Target: ribosomal RNA large subunit methyltransferase H from Beijerinckia indica subsp. indica, sequence MRLQLIGIGRTKAGAERELTARYLERAGQAGRAIGFPSVELREIEESRARRGDERKAQEGKAIRALLQPASLIVAFDEHGRSIDSEGFADCLGQARDSGKAMMHFLIGGADGLEPALTESAAFVFAFGKMTWPHQLVRIMAAEQIYRAMTILGHHPYHRA

Binder: a 63-residue minibinder, starting sequence SSGVMLPSKEAVLEILKLMLEEKSIEELEKLFEDMVKNGEKKFVDMYKVFLKAVRELKAEEQQ

Modelled complex:
């Protein structure tokens, strides 16, 4: 199953971009032997619309244009549920085993995701109620994807 | 387990160093103290991991 992280807004050059890329590269290397042949990042430019709901709708339209027909959608949103890393890994493993071609991971911009996307997602997860800057959410998501590969591959990186 | 996706210690420190570009270490300590005390119980373990790391960094800067 191919993995794709879709983020709204471009990451600044420097440590934020490097950390996200590092964890996604580690995830790609760990995932190849266990049924995850690729992990990629797609960035969509933030909407320039003046209203927050219009920005989310335009960004949501751009996200939907990237979604594959035989895919599973995971949203990262502050209103999402909690899950531990083992439960997150199980979600990826079950989707792979069910024959899903791709899993999309969605991270909104400053305004969050269009509600229709979170309502239609198979899973909506959070890193807590605290409003994380979306660039930090990308790093956390990328590290958790890598951790999920290590759990499914029985590597010692994950400690409960 | 804690029921939350916990970052590694390495990832926590890397994230905190980025947050320090925007906030002081005192602001981060107060932020995570408030989240441990007043935040949702299901995320408290994540906030505690960050708070511990902030206090370690604060001690290092005072040397």
């Amino acid at each position: 199953m191919r993995l794709q992280l879709i983020g709204i807004g471009r990451t600044k050059a420097g440590a934020e971009r490097e950390l996200t890329a590092r964890y996604l590269e580690r995830a790609g290397q760990a995932g190849r032997a266990i049924g995850f042949p690729s992990v990629e990042l797609r960035e969509i430019e933030e909407s320039r619309a003046r209203r927050g709901d219009e920005r989310k709708a335009q960004e949501g339209k751009a996200i939907r244009a990237l979604l594959q027909p035989a895919s599973l959608i995971v949203a990262f949103d502050e209103h999402g549920r909690s899950i531990d890393s083992e439960g997150f890994a199980d979600c990826l493993g079950q989707a792979r085993d069910s024959g899903k071609a791709m899993m999309h991971f969605l991270i909104g911009g400053a305004d969050g995701l269009e509600p229709a996307l979170t309502e239609s997602a198979a899973f909506v997860f959070a890193f807590g109620k605290m409003t994380w800057p979306h660039q930090l959410v990308r790093i956390m998501a990328a590290e958790q994807i890598y951790r999920a590969m290590t759990i499914l591959g029985h590597h010692p990186y994950h400690r409960a | 387990s804690s029921g939350v996706m916990l970052p590694s210690k390495e990832a926590v420190l890397e994230i905190l160093k980025l947050m320090l570009e925007e906030k002081s270490i005192e602001e981060l300590e107060k932020l995570f103290e408030d989240m441990v005390k007043n935040g949702e119980k299901k995320f408290v373990d994540m906030y505690k991991v960050f708070l511990k790391a902030v206090r370690e960094l604060k001690a290092e800067e005072q040397q």

Every structure and every binding outcome below is computed; nothing here has been measured in a lab.

What does F43Q/Y47I do to binding? Both residues sit on helix 3 of the binder. In the parent sequence, F43 packs against the target's S82, A126, F127 and G128, while Y47 hydrogen-bonds to the backbone of the target's K129 and rests on its M130.

Prediction: It weakens binding, by a wide margin, so the parent sequence stays. The model finds no trustworthy placement for either new side chain. A likely reason is that both substitutions remove an aromatic ring, and isoleucine cannot make tyrosine's hydrogen bond.

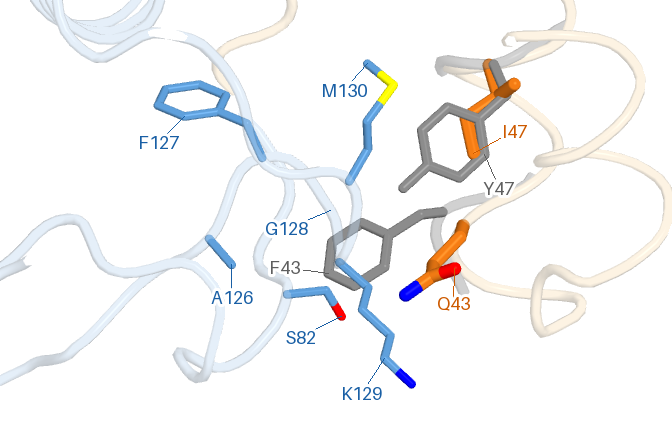
F43Q and Y47I (orange) laid over the earlier pose, with the old side chains in gray and target residues S82, A126, F127, G128, K129 and M130 in blue. The close-ups each come from a single predicted structure, whose polar contacts are dashed; the text counts only contacts that most of the models share.

quick q: does M5F/E40G/F43V make the binder bind the target better? M5, in the N-terminal loop, pairs backbone to backbone with the target's I83 and packs on I83, F88, F127 and Q144. E40, in the loop before helix 3, lies against K129. F43 covers S82, A126, F127 and G128.

Prediction: No, it binds much worse, and the parent sequence is kept. F5 keeps the I83 pairing and even adds contact with F76 and D84, but G40 touches nothing steadily and V43 reaches only G128. Probably the smaller side chains at 40 and 43 give up more than F5 gains, though the three changes are not separated.

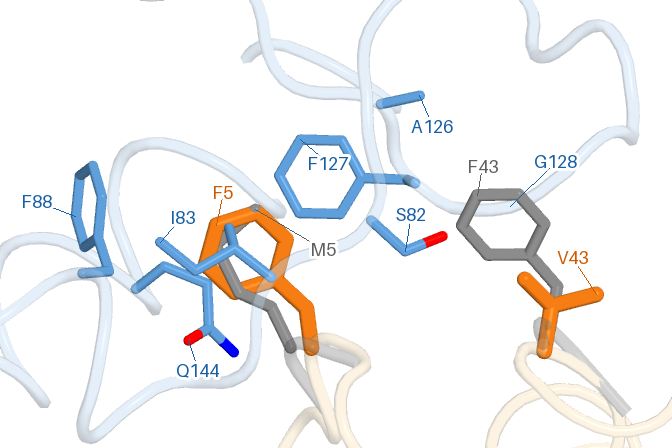
M5F and F43V beside target residues S82, I83, F88, A126, F127, G128 and Q144.

Does E14P/M46P make this binder stickier to the target? E14, on helix 1, packs on the target's L19, forms a salt bridge with R22 and hydrogen-bonds to Y23. M46, on helix 3, packs on F127.

Prediction: No, far less sticky; the parent sequence holds its place. Neither proline has a reliable modelled position. Proline disrupts helices, and here one lands in each of two helices, which probably disturbs the fold as well as the contacts.

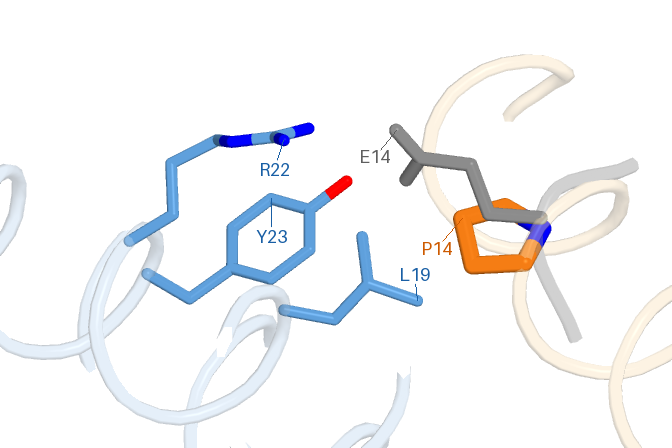
E14P laid over the earlier pose, near target residues L19, R22 and Y23.

How would P7E/E14I change the binder's engagement with the target? P7, in the N-terminal loop, only grazes the target's E143, Q144 and R147. E14 is the helix 1 residue that meets L19, R22 and Y23.

Prediction: It weakens engagement severely, and the parent sequence is unchanged. No dependable contacts can be read for the new residues. Isoleucine cannot replace glutamate's charge beside R22, and E7 brings a negative charge near E143; either could contribute.

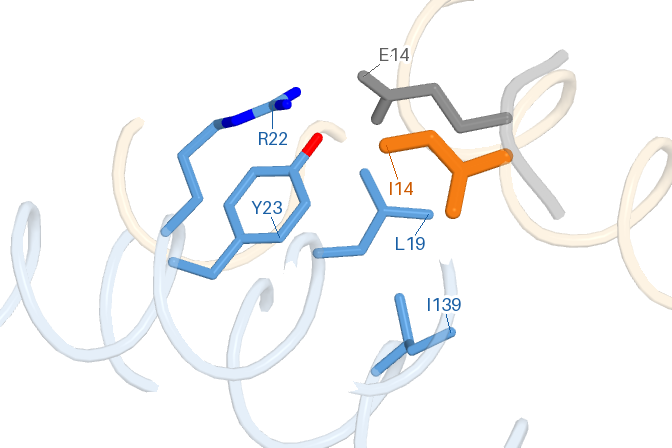
E14I laid over the earlier pose, near target residues L19, R22, Y23 and I139.

What does M5L/L16V/K42D do to binding? M5 has its loop contacts with I83, F88, F127 and Q144. L16, on helix 1, has no steady contact with the target. K42, at the start of helix 3, packs on S82.

Prediction: It strengthens binding, and all three substitutions carry forward into a new parent sequence. L5 repeats every contact of M5, V16 still touches nothing, and D42 now merely brushes S82. P7 gains a contact with the target's M140. These modest shifts do not clearly explain the improvement, and no single substitution can claim it.

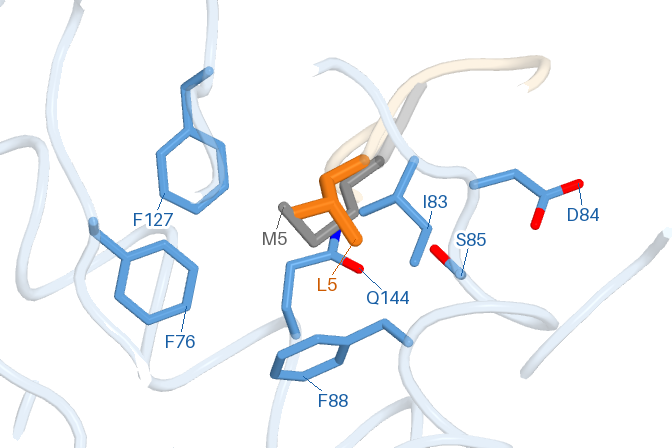
M5L in its surroundings of target residues F76, I83, D84, S85, F88, F127 and Q144.

quick q: does L5M/F32N/E40I make the binder bind the target better? L5 pairs with I83 and packs on I83, F88, F127 and Q144. F32, on helix 2, packs on the target's M130 and W132. E40 lies along K129.

Prediction: No, it binds far worse, and the parent sequence remains. The model cannot place the new side chains with confidence. Two losses are plausible causes: a polar asparagine replaces an aromatic ring beside M130 and W132, and E40's negative charge disappears next to K129.

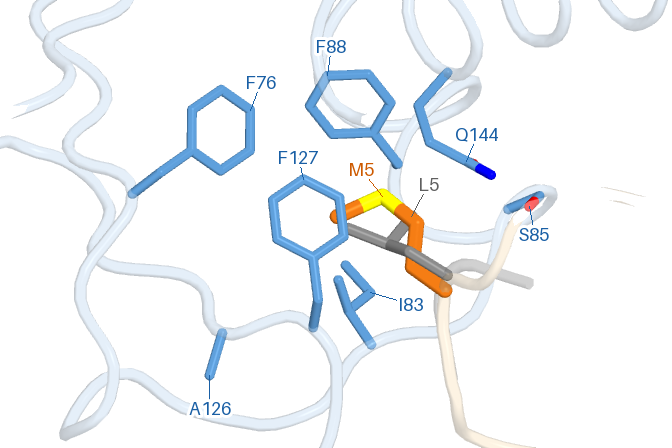
L5M near target residues F76, I83, S85, F88, A126, F127 and Q144.

Does A11W/I15M make this binder stickier to the target? Both positions are on helix 1. A11 is small and packs on the target's E143; I15 packs on L136, I139 and M140.

Prediction: No, much less sticky, so the parent sequence stands. Neither new residue settles into a credible pose. The jump from alanine to tryptophan is very large, and the bulk may simply not fit, but I15M changes at the same time.

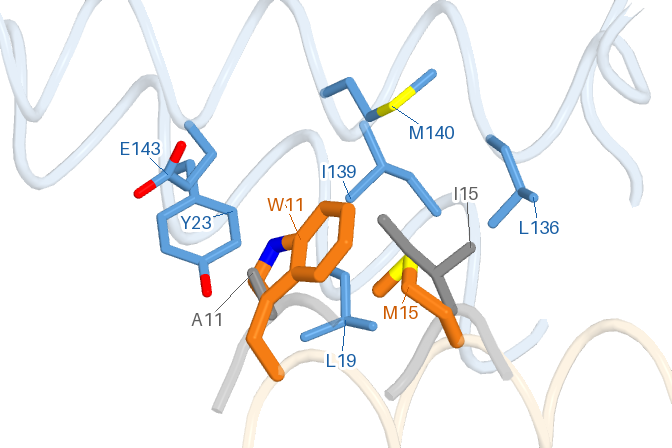
A11W and I15M near target residues L19, Y23, L136, I139, M140 and E143.

How would S1I/L18E/F32W change the binder's engagement with the target? S1, at the chain's start, makes only passing contact with R81, S82 and I83. L18, on helix 1, packs on the target's A15, E16, L19 and L136. F32 packs on M130 and W132.

Prediction: It weakens engagement greatly; the parent sequence is not replaced. The new contacts cannot be read with any certainty. E18 is the likeliest problem, since it puts a negative charge among greasy residues and close to the target's own E16.

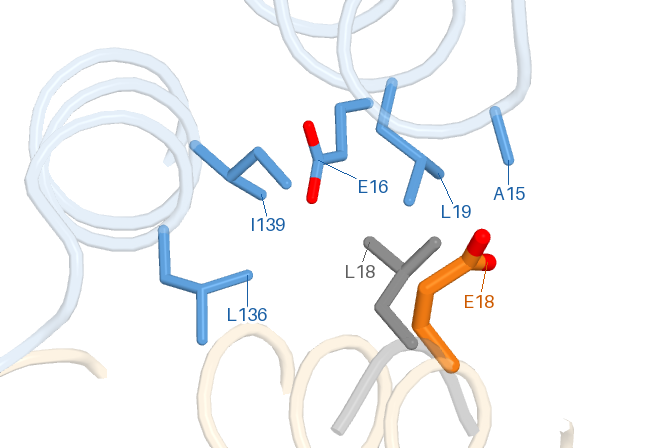
L18E laid over the earlier pose, near target residues A15, E16, L19, L136 and I139.

What does A11L/I15L do to binding? A11 packs only on E143, and I15 packs on L136, I139 and M140.

Prediction: It strengthens binding, and both substitutions join the parent sequence. L11 keeps E143 and adds Y23 and I139, while L15 holds the same three residues as before. Elsewhere E14 loses its hydrogen bond to Y23 and M19 loses its packing on W132. The extra greasy surface at 11 probably helps, but the pair is tested together.

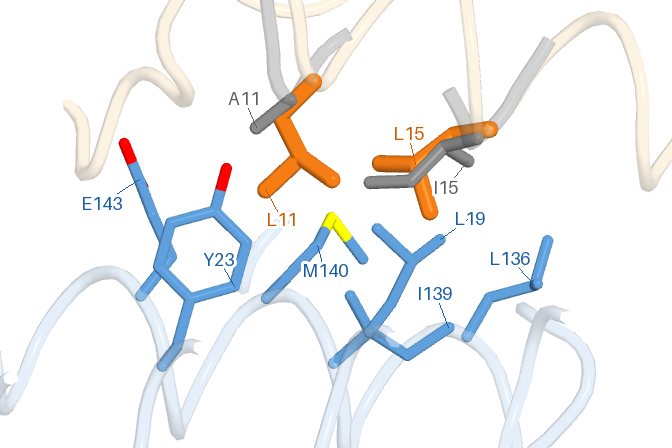
A11L and I15L near target residues L19, Y23, L136, I139, M140 and E143.

quick q: does S2N/E21R make the binder bind the target better? S2, in the N-terminal loop, barely meets the target's S82. E21, on helix 1, has no steady contact.

Prediction: No, binding stays about the same, and neither substitution is adopted. N2 pairs backbone to backbone with the target's D84, and R21 forms a salt bridge with its E16. New polar contacts at the edge of an interface often add little, because water already satisfies those groups.

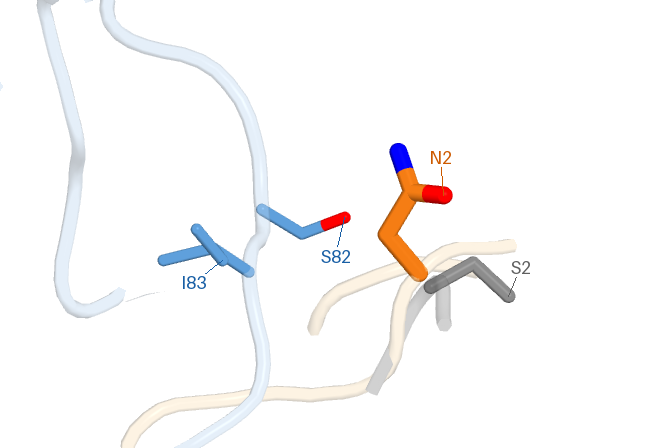
S2N near target residues S82 and I83.

Does E40D/M46L make this binder stickier to the target? E40 packs on K129, and M46, on helix 3, packs on F127 and W132.

Prediction: No, about equally sticky; the parent sequence is retained. D40 still packs on K129. L46 keeps F127 but lets go of W132, which M19 on helix 1 picks up instead. Both swaps preserve character, acidic for acidic and greasy for greasy, which probably explains the small effect.

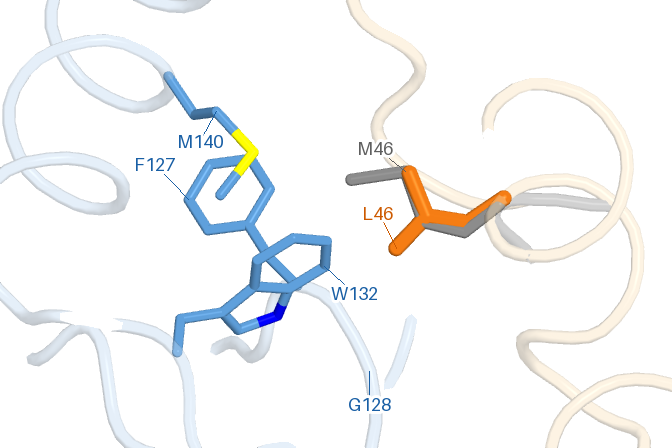
M46L near target residues F127, G128, W132 and M140.

How would F43Y/M46L change the binder's engagement with the target? F43 now packs on R81, S82, A126, F127, G128 and K129. M46 packs on F127 and W132.

Prediction: It leaves engagement essentially unchanged, and the parent sequence continues. Y43 retains an aromatic ring against S82, A126, F127 and G128 and hydrogen-bonds to the backbone of S82. L46 keeps both of its partners. Y47 loses its hydrogen bond to K129's backbone, while E40 gains one there, so gains and losses may roughly cancel.

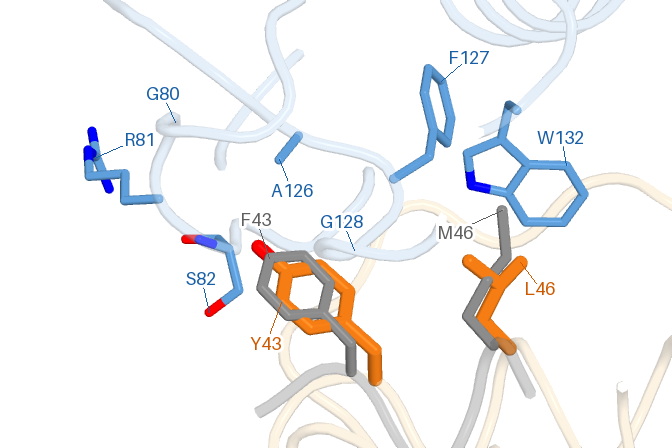
F43Y and M46L near target residues G80, R81, S82, A126, F127, G128 and W132.

What does S1V/M46W do to binding? S1 has no steady contact with the target at this stage. M46 packs on F127 and W132.

Prediction: It weakens binding, and strongly; the parent sequence stays put. V1 still touches nothing. W46 actually touches more, packing on F127, G128, W132 and M140 and hydrogen-bonding to the backbone of F127, though Y47 loses M130. The contacts do not account for so large a drop.

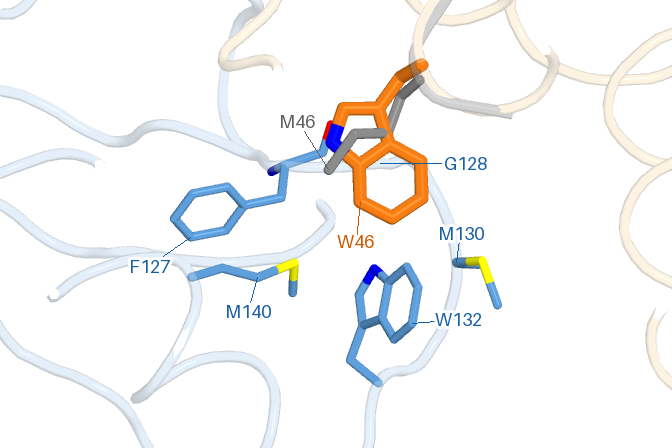
M46W near target residues F127, G128, M130, W132 and M140.

quick q: does L5F/Y47D/F50S make the binder bind the target better? L5 holds I83, F88, F127 and Q144. Y47 packs on G128 and M130 and hydrogen-bonds to K129's backbone. F50, further along helix 3, packs on W132.

Prediction: No, it binds plainly worse, and the parent sequence survives. F5 again gains F76 and D84, but D47 has no steady contact, S50 hardly meets W132, and M46 drops F127. Losing two aromatic rings from helix 3 is the probable cost.

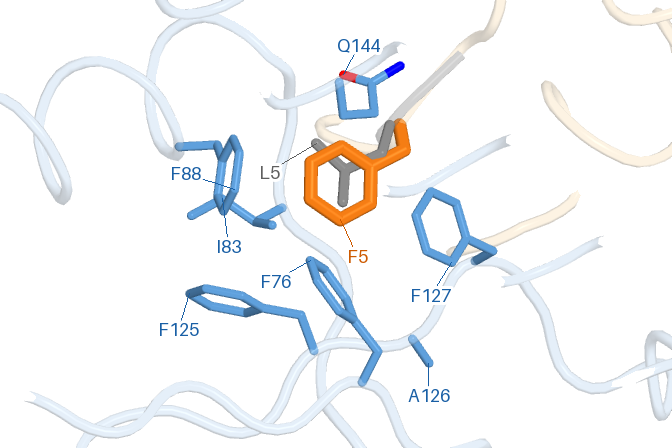
L5F near target residues F76, I83, F88, F125, A126, F127 and Q144.

Does S2N/L18I/E21R make this binder stickier to the target? S2 barely reaches S82, L18 packs on E16 and L136, and E21 has no steady partner.

Prediction: No, about equally sticky, so nothing is carried forward. N2 pairs with D84's backbone and I18 packs on A15, E16 and L136. R21 forms a salt bridge with E16 but also sits near the target's positively charged K12, and L15 loses L136. Leucine and isoleucine are alike in size and greasiness, which fits the flat result.

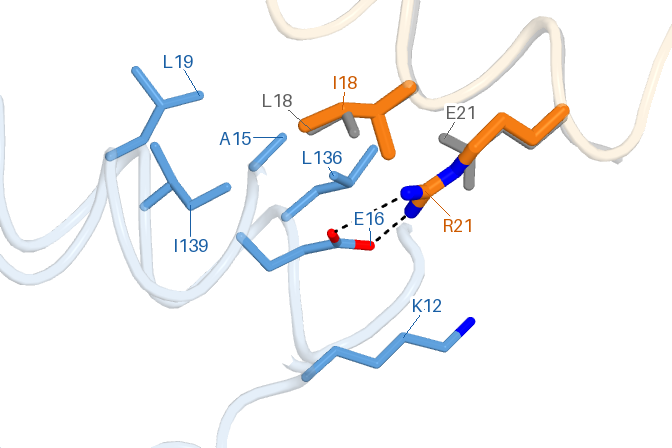
L18I and E21R near target residues K12, A15, E16, L19, L136 and I139.

How would L11W/M35N change the binder's engagement with the target? L11 packs on Y23, I139 and E143. M35, on helix 2, packs on M130.

Prediction: It weakens engagement drastically, and the parent sequence is kept. No believable pose emerges for either residue. Tryptophan may be too bulky at 11, and asparagine is a polar stand-in for a greasy residue at 35; the design does not tell them apart.

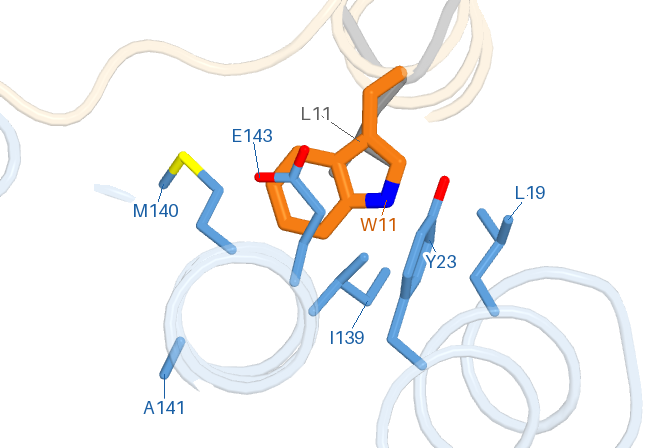
L11W laid over the earlier pose, near target residues L19, Y23, I139, M140, A141 and E143.

The best sequence overall combines M5L/L16V/K42D with A11L/I15L, and its binding is predicted to be better than that of the start: SSGVLLPSKELVLELVKLMLEEKSIEELEKLFEDMVKNGEKDFVDMYKVFLKAVRELKAEEQQ

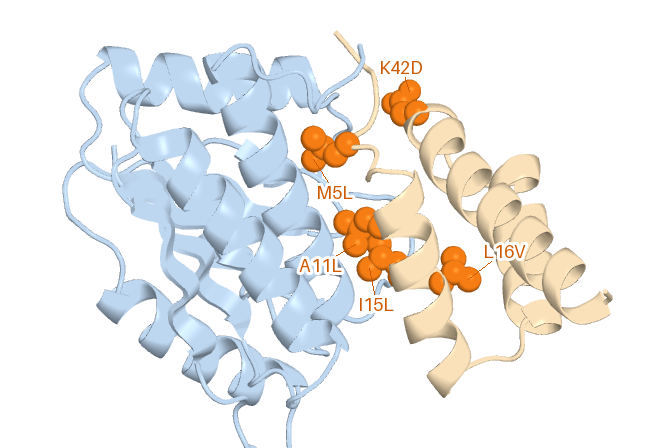
The whole final complex, target pale blue and binder pale orange, with orange spheres marking the side chains at M5L, A11L, I15L, L16V and K42D.

So what does this target want from a binder? The predictions favor a mostly greasy surface with aromatic rings at key points. On helix 1, leucine suits 11 and 15, facing the target's Y23, L136, I139 and M140. Tryptophan at 11 appears in two much weaker designs, each with a second substitution. Position 18 accepts leucine or isoleucine; glutamate there belongs to a much weaker design. Keeping E14 looks prudent, since both designs that replace it fall sharply.

In the N-terminal loop, leucine at 5 serves well against I83, F88 and F127. Phenylalanine there touches more, yet neither design carrying it improves.

On helix 3, position 43 favors an aromatic ring, F or Y, over Q or V. Position 46 tolerates M or L, while P and W both occur in much weaker designs. Y47 and F50 are best left aromatic, toward M130 and W132, as is F32 on helix 2, where M35 adds greasy contact. At 40, an acidic residue beside K129 looks safest. Most of these substitutions are tested in company, so treat each as a strong hint, and remember that added contacts alone do not guarantee better predicted binding.